Design review of an antibody Fv against a bacterial heme-binding protein

The target is a bacterial heme-binding protein, or possibly one domain of it, with this sequence: MTLQIKALSLQMAKKMADAAEKTAIENKIFIAMAIMDAHGNLKYYRRMDNNNFVSVRMSQLKAMTSASIPVSTKVLADRNKNIDNGPYLSVPDIVLLEGGLPIITKDGQHIGAIGISGANPELDGICAQAGLNAIEEDL

The site spans several helices and the loops and strand residues beside them, mixing nonpolar patches with charged side chains. The starting antibody Fv is: VH: EVQLVQSGAEVKKPGASVKVSCKASGYNLTDSMIHWVRQAPGQGLEWIGGIVPKFNAAIYRRKFQGRVTMTADTSTSTVYMELSSLRSEDTAVYYCAREENSTFAYWGQGTLVTVSS VL: DVQVTQSPSSLSASVGDRVTITCRSSQSISPEFLRLLISWYLHKPGKAPQLLIYEGSRRASGVPDRFSGSGSGTDFTLTISSLQPEDFATYYCMQNNGYPYTFGQGTKVEIK

In silico complex, binder last:
Amino acid sequence: MTLQIKALSLQMAKKMADAAEKTAIENKIFIAMAIMDAHGNLKYYRRMDNNNFVSVRMSQLKAMTSASIPVSTKVLADRNKNIDNGPYLSVPDIVLLEGGLPIITKDGQHIGAIGISGANPELDGICAQAGLNAIEEDL
Amino acid sequence: EVQLVQSGAEVKKPGASVKVSCKASGYNLTDSMIHWVRQAPGQGLEWIGGIVPKFNAAIYRRKFQGRVTMTADTSTSTVYMELSSLRSEDTAVYYCAREENSTFAYWGQGTLVTVSS
Amino acid sequence: DVQVTQSPSSLSASVGDRVTITCRSSQSISPEFLRLLISWYLHKPGKAPQLLIYEGSRRASGVPDRFSGSGSGTDFTLTISSLQPEDFATYYCMQNNGYPYTFGQGTKVEIK
Repeated sequence: MTLQIKALSLQMAKKMADAAEKTAIENKIFIAMAIMDAHGNLKYYRRMDNNNFVSVRMSQLKAMTSASIPVSTKVLADRNKNIDNGPYLSVPDIVLLEGGLPIITKDGQHIGAIGISGANPELDGICAQAGLNAIEEDL
Repeated sequence: EVQLVQSGAEVKKPGASVKVSCKASGYNLTDSMIHWVRQAPGQGLEWIGGIVPKFNAAIYRRKFQGRVTMTADTSTSTVYMELSSLRSEDTAVYYCAREENSTFAYWGQGTLVTVSS
Repeated sequence: DVQVTQSPSSLSASVGDRVTITCRSSQSISPEFLRLLISWYLHKPGKAPQLLIYEGSRRASGVPDRFSGSGSGTDFTLTISSLQPEDFATYYCMQNNGYPYTFGQGTKVEIK
């Protein structure tokens, strides 16, 4: 008997990026979008024109964070504020800025992550969530 | 002493719109998201959406997408939720809540919206 | 969307009783990460909801010591060690990992 697990498809990744980009345009911001599988391997990347250089790496680090720990980067940032000495700050490749979200199926399986960077963390998070919403029926 | 004070009860007919206000005091409105949560009679709590007042940018639960609009007026420290195309099942108490630690520590007093013919 | 399921839907209890309410997440991730996502609220008719517990076990400011939260696997519990007259209410767990924020269906705690 083989284990049956869901996987993030390229079609899903493109739908996420299209929705995130549409949201960025509506908010007059320029984002980079990194979509990773559950192992932190890059599945799809898109960067809008006029997006600044730091966002290239930051979008991927946000995605990596939520791929490694299947928790939004916002919740991790809140947790870090609530424990003494901010211990997550010392962990390599963890980013404590909103804009990273895990991709989780309706039955609770973690299949990937999306990371958005280009504006304030709150707007990055709204764009990431728009990406997730676009594939809700595929999950 | 963070306070969220909401507008008064509303009675509406099906198909109309309602706009509920939530005035914040005791902190700078732009420091936190404001969320809206409702409870219909005999039902549990239901999250509707949230707004980032600094940017006037909102995210909505999918079932409300297209019928709800959230806005902020930072000059009056007030956020608004407008729900259109009202149905009888939209009868509920609507709460605004300030987000802290990805939870809702501060709530408005609630606004009863009744939708009836 | 992530689902959280509460049990029981209602219970009857007396002042002084120990009460436990369970919240189960539909997510298949390790419990130490799930607890970060769980919060508990108390709600009385005519009043705003009140935050009791966040991050699975941290008491919100001003919440009495009789309220505690804990977790085992995908099950998270709210415990009231000695029920007081003001504790008769409906209790909700909430989970978020992005949006939407999702509440359990509620547990009504009634006087016996």

Numbering runs sequentially along each chain. Binder residues are marked heavy or light, and all others belong to the target. Every structure and binding effect described here is a computed prediction, not a measurement.

At the start, CDR-L1 covers the nonpolar I69, P70, V71 and V75, while CDR-H2 lies against N120, E122, L123 and Q129. CDR-L3 reaches S72, K74 and Q129. Salt bridges include heavy E99 with K74 and light E55 with R79. Each mutant is built on, and compared with, the working design, meaning the best so far.

The first mutant combines heavy V52A, light S30P and light F33W, and it ranks higher. Light W33 keeps I69 but trades P70 and V71 for L76 and Y88. The smaller heavy A52 leaves E122 and only grazes I126, while light position 30 has no steady contact before or after. Light Y99 loses its hydrogen bond to K74. These changes offer no clear explanation for the gain. All three mutations carry forward.

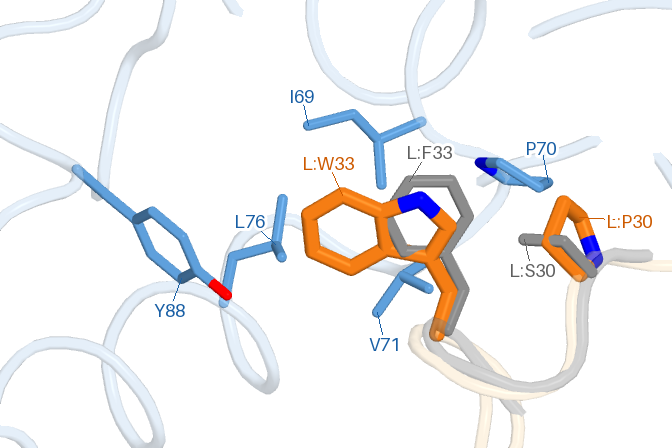
Light F33W and light S30P are shown with target I69, P70, L76 and Y88, with old side chains gray, new ones orange and target residues blue. Each close-up shows one of several predicted models, with close polar atoms joined by dashes; the text goes by what most predictions agree on, which may be fewer bonds.

With heavy S32G, light W33Y and light P100T, predicted affinity is much higher. Light T100 packs against Q129, where proline had no steady contact. Light Y33 rests on I69 and P70, and heavy G32 brushes E122. Heavy A52 settles against E122 and heavy I59 against I126, although light N97 loses hydrogen bonds to the P70 and S72 backbone. A closer fit along the helix from E122 to Q129 may explain the gain. This becomes the working design.

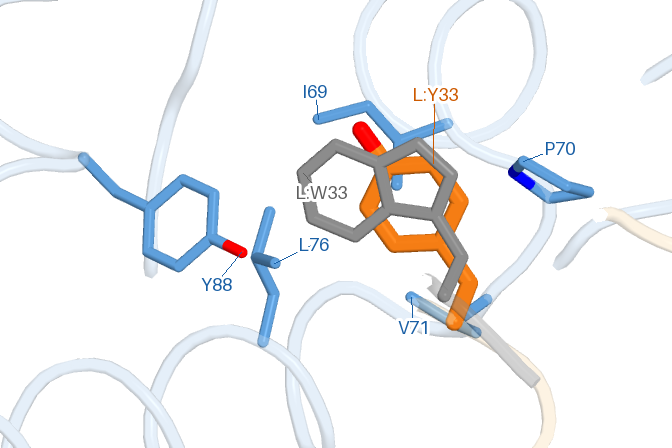
Light W33Y is shown with target I69, P70, V71, L76 and Y88.

Heavy A58D, light S28G and light Y99E together rank far lower. No reliable pose emerges, so the new contacts are unknown. Light Y99 had packed against K74, L101, G125 and Q129 and hydrogen-bonded to E98. Replacing that ring with an acid near E98 plausibly costs packing and adds repulsion.

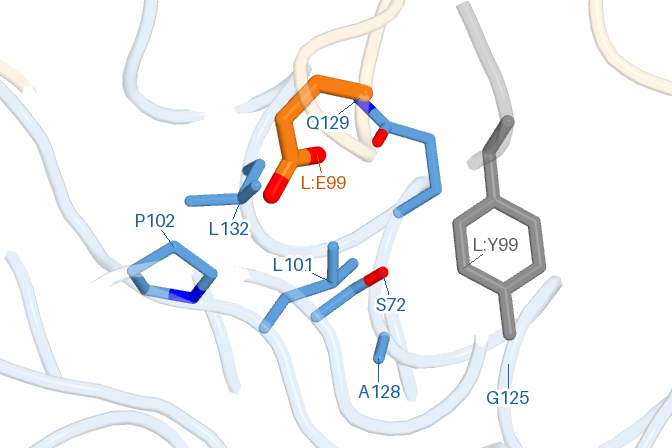
Light Y99E is laid onto the working design's pose near target L101, G125 and Q129.

Heavy G32S, heavy F55Y and light Y33F leave predicted affinity about the same, and the working design stays. Heavy Y55 retains N120, E122 and L123 and adds a hydrogen bond to N120. Light F33 still covers I69 and P70, suggesting the hydroxyl is dispensable. Heavy S32 loses only a faint contact with E122.

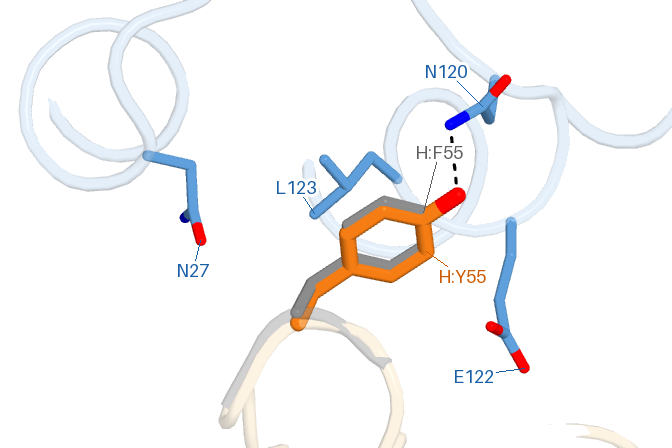
Heavy F55Y is shown with target N27, N120, E122 and L123.

The mutant with heavy F55R, light L36Q and light N97Y is expected to be a weaker binder. Heavy R55 holds only L123, letting go of N120 and E122. Light Y97 lacks the asparagine's hydrogen bonds to S72 and Q129, and light G98 loses its backbone bond to K74. Light Q36 keeps V75 and R79, so the other mutations are likelier causes.

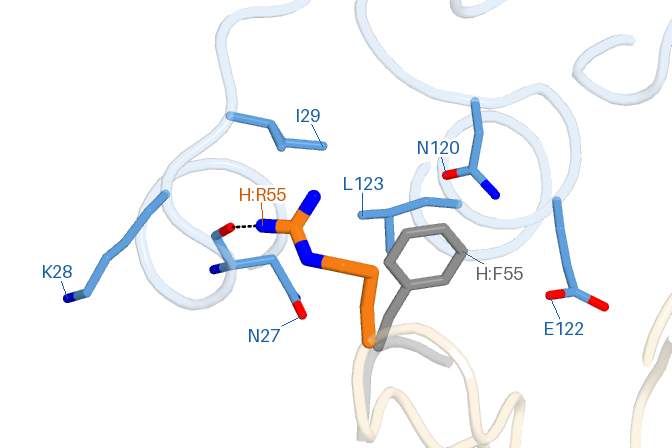
Heavy F55R is shown with target N120, E122 and L123.

Light Y33F, light L37T and light R58I rank about level with the working design and are not kept. Light F33 preserves the ring's contacts, while light T37 loosens from V71 and V75. Light I58 gives up a hydrogen bond to the N82 backbone but removes a positive charge beside R79, effects that may offset each other.

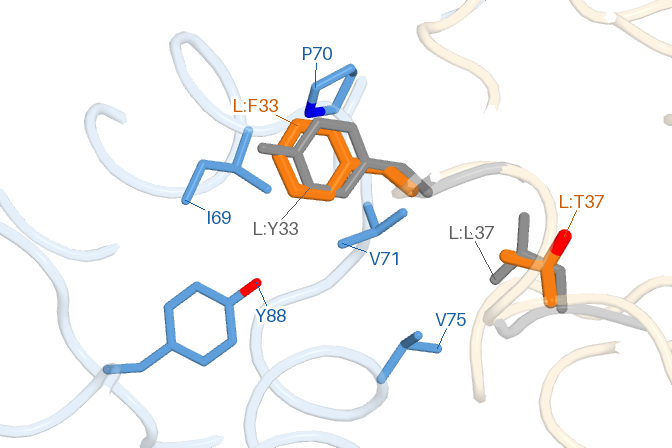
Light Y33F and light L37T are shown with target I69, P70, V71 and V75.

Predicted affinity is much lower with heavy E99Q, light S28Y and light G98E. The complex cannot be modelled with confidence. Neutral glutamine cannot replace the salt bridge from heavy E99 to K74, and glutamate may crowd the spot where the light G98 backbone bonds to that same lysine.

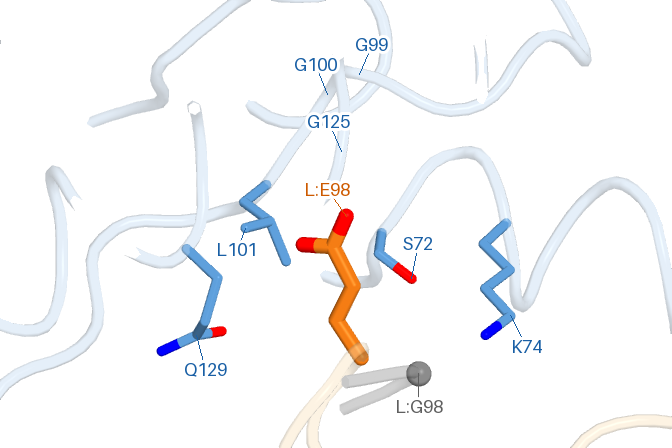
Light G98E is laid onto the working design's pose near target S72, K74 and L101.

Combining heavy A52Y, heavy F55K and light Q27E gives a mutant that ranks far lower. Heavy Y52 gains I126 and a hydrogen bond to E98, but heavy K55 retains only L123. Light E27 stays on I104. The pose shifts, and light E55 loses N82. Added bulk at heavy position 52, the missing ring at heavy 55, or both may be responsible.

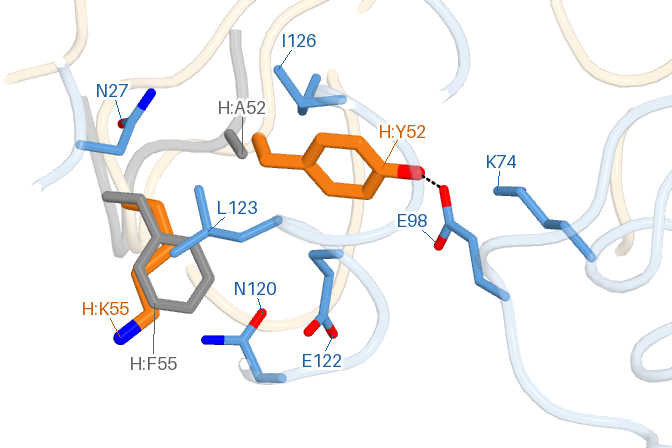
Heavy F55K and heavy A52Y are shown with target E98, N120, E122, L123 and I126.

Heavy F55I, light L37D and light G98A are expected to make a much weaker binder. Heavy I55 loses N120 and E122. Light D37 puts a charge by the nonpolar V71 and V75, probably a poor match, and scarcely reaches V75. Light A98 keeps the backbone bond to K74, but light N97 loses its bonds to S72 and Q129, and light T100 leaves Q129. New contacts elsewhere apparently do not compensate.

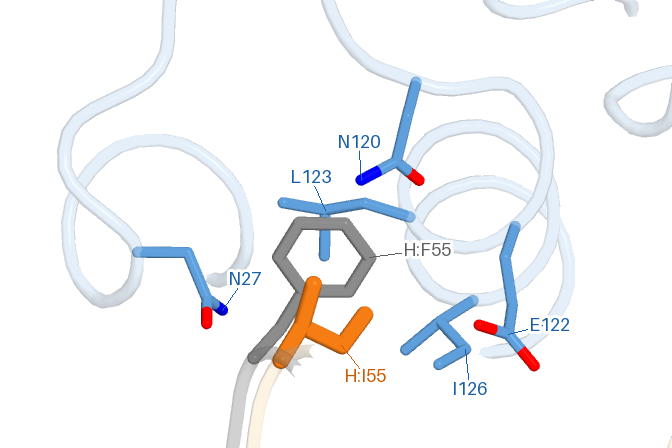
Heavy F55I is shown with target N120, E122, L123 and I126.

The ranking is essentially unchanged with heavy G32S, heavy I34M and heavy A58G, so none carries forward. Only glancing contacts with E122 and I126 disappear, and heavy position 34 has no steady contact either way. These positions seem peripheral.

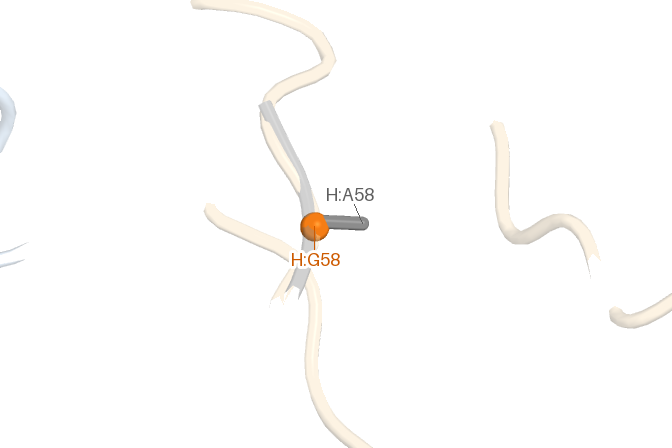
Heavy A58G is shown with no target residue close enough to draw.

For heavy A57N, heavy I59L and light R58H, predicted affinity is far lower. There is no dependable pose to interpret. Heavy A57 and heavy I59 had both rested on I126, so a larger polar group or different branching may spoil that fit. Light R58 had contacted N82, and its replacement could also contribute.

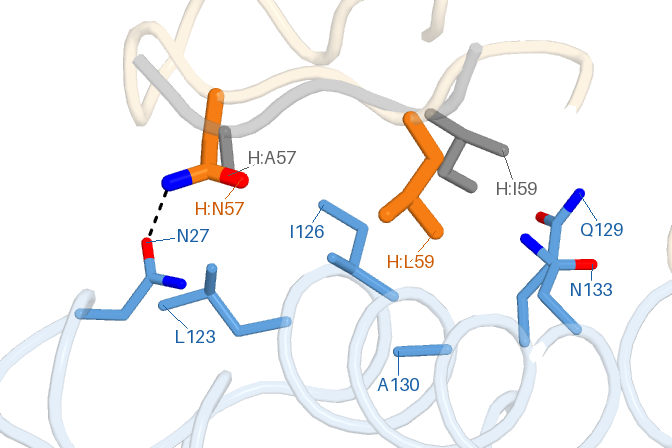
Heavy A57N and heavy I59L are laid onto the working design's pose near target L123, I126 and Q129.

A mutant carrying light I29V, light L37F and light Y99N ranks much lower. Light N99 keeps only Q129, losing K74, L101, G125 and the hydrogen bond to E98. The shorter light V29 loosens from P70, while light F37 still covers V71 and V75. Losing the tyrosine is the likeliest cause, in line with the light Y99E mutant.

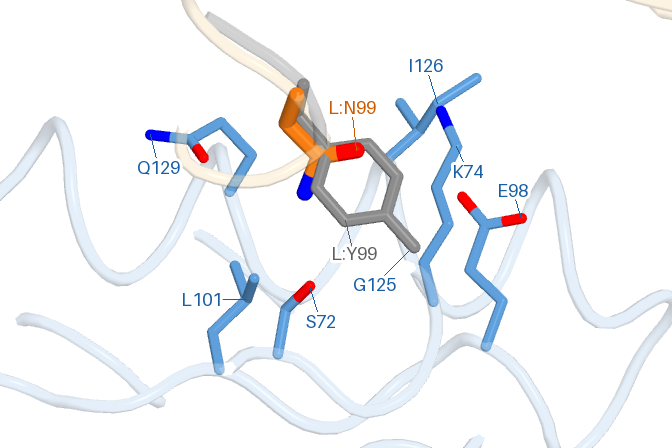
Light Y99N is shown with target K74, E98, L101, G125 and Q129.

Light Q27W, light L36Y and light T100Y are expected to bind about as well as the working design, which is retained. Light W27 stays on I104 and light Y100 on Q129. Light Y36 keeps R79 and exchanges V75 for a hydrogen bond to Y88. These positions appear to have room for large rings, with no net benefit.

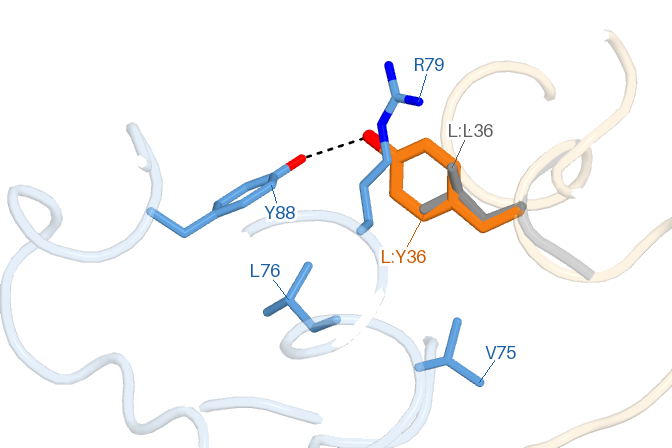
Light L36Y is shown with target V75, L76, R79 and Y88.

With heavy A57G, heavy N101L and light G98L, the design ranks far lower. Light L98 packs against L101 and P102 but forfeits the backbone bond to K74. Heavy G57 has only a faint hold on I126, while heavy L101 sits more firmly on D78. The added nonpolar packing seems a poor exchange for what is lost.

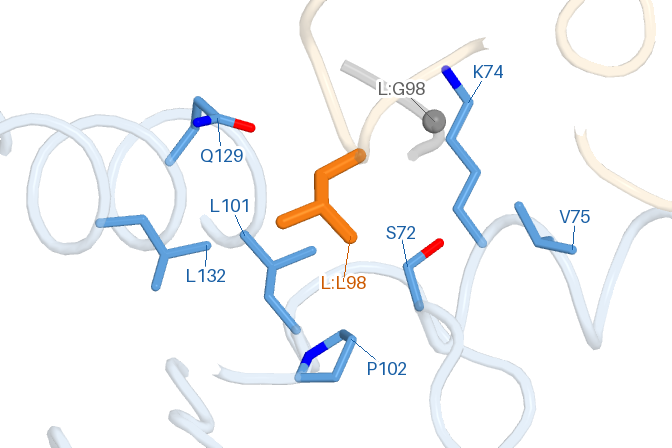
Light G98L is shown with target K74, L101 and P102.

Predicted affinity holds steady with heavy F55Y, light Y33F and light R58I, and the working design is unchanged. Both rings keep their packing, and heavy Y55 again bonds to N120. Light I58 loses N82 along with the like-charge pairing at R79, so that arginine seems to offer little overall.

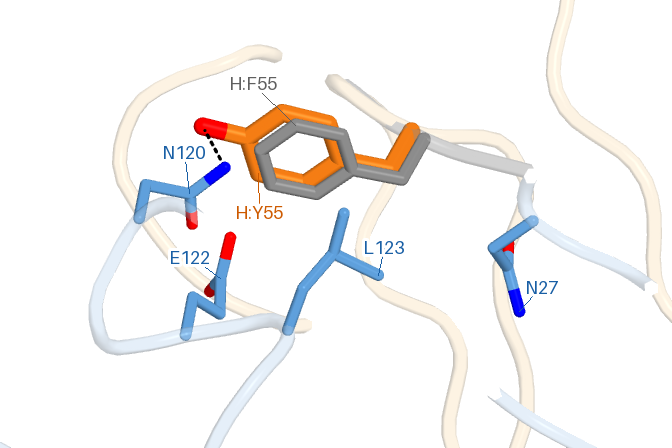
Heavy F55Y is shown beside target N27, N120, E122 and L123.

Heavy M33R, light Q27M and light G98E yield what is expected to be a much weaker binder. Heavy R33 forms salt bridges with E98 and E122 but sits near the positive K74. Light M27 stays on I104. Light E98 bonds to S72 instead of K74, the pose shifts, and light N97 loses its bonds to S72 and Q129. Disturbing CDR-L3 probably outweighs the new polar contacts.

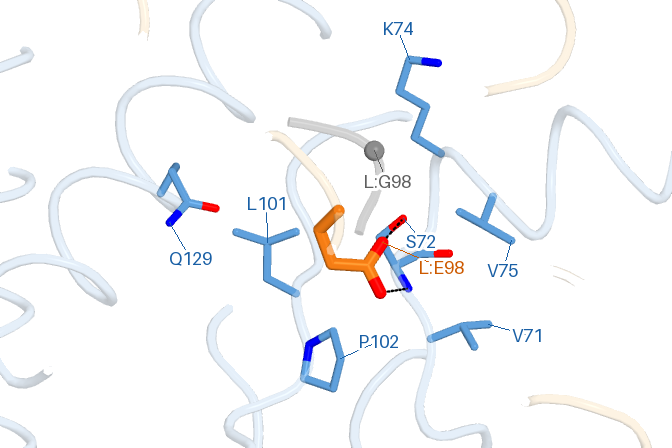
Light G98E is shown with target S72, K74, P102 and Q129.

The best design overall is the second mutant, with a confidently modelled interface and much higher predicted affinity than the start. It differs from the start by heavy S32G, heavy V52A, light S30P, light F33Y and light P100T: VH: EVQLVQSGAEVKKPGASVKVSCKASGYNLTDGMIHWVRQAPGQGLEWIGGIAPKFNAAIYRRKFQGRVTMTADTSTSTVYMELSSLRSEDTAVYYCAREENSTFAYWGQGTLVTVSS VL: DVQVTQSPSSLSASVGDRVTITCRSSQSIPPEYLRLLISWYLHKPGKAPQLLIYEGSRRASGVPDRFSGSGSGTDFTLTISSLQPEDFATYYCMQNNGYTYTFGQGTKVEIK

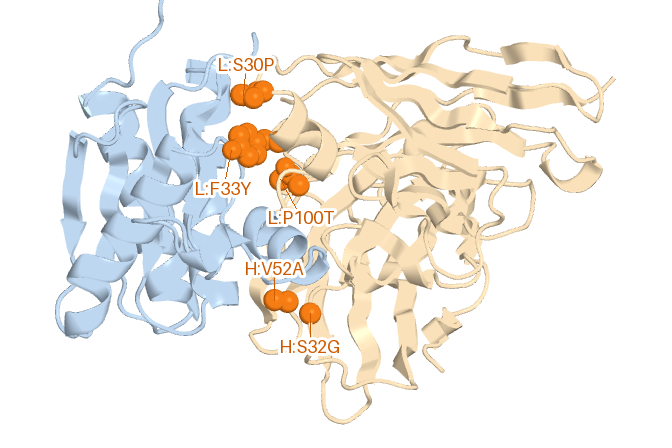
The final complex shows the target in pale blue and the binder in pale orange, with side chains that differ from the start as orange spheres.

Because mutations always come in groups, preferences at single positions are inferences. In CDR-L3, the predictions favor light N97 bonding to S72 and Q129, light G98 presenting its backbone to K74, and light Y99 spanning K74, E98, L101 and G125. Every mutant that replaces that glycine or tyrosine ranks far lower. Light position 100 appears to benefit from reaching Q129, as threonine and tyrosine both do.

On the heavy chain, the predictions favor phenylalanine or tyrosine at heavy 55 across N120, E122 and L123, small alanines at heavy 52 and 57, and heavy I59 against I126. They support keeping heavy E99 opposite K74, light E55 opposite R79, and a ring at light 33 over I69 and P70. Light positions 27, 36 and 58 look more tolerant. The changes to avoid are any side chain at light 98, loss of the rings at heavy 55 or light 99, and a charge at light 37 beside V71 and V75. Extra hydrogen bonds or salt bridges bring no predicted advantage when this fit is disturbed.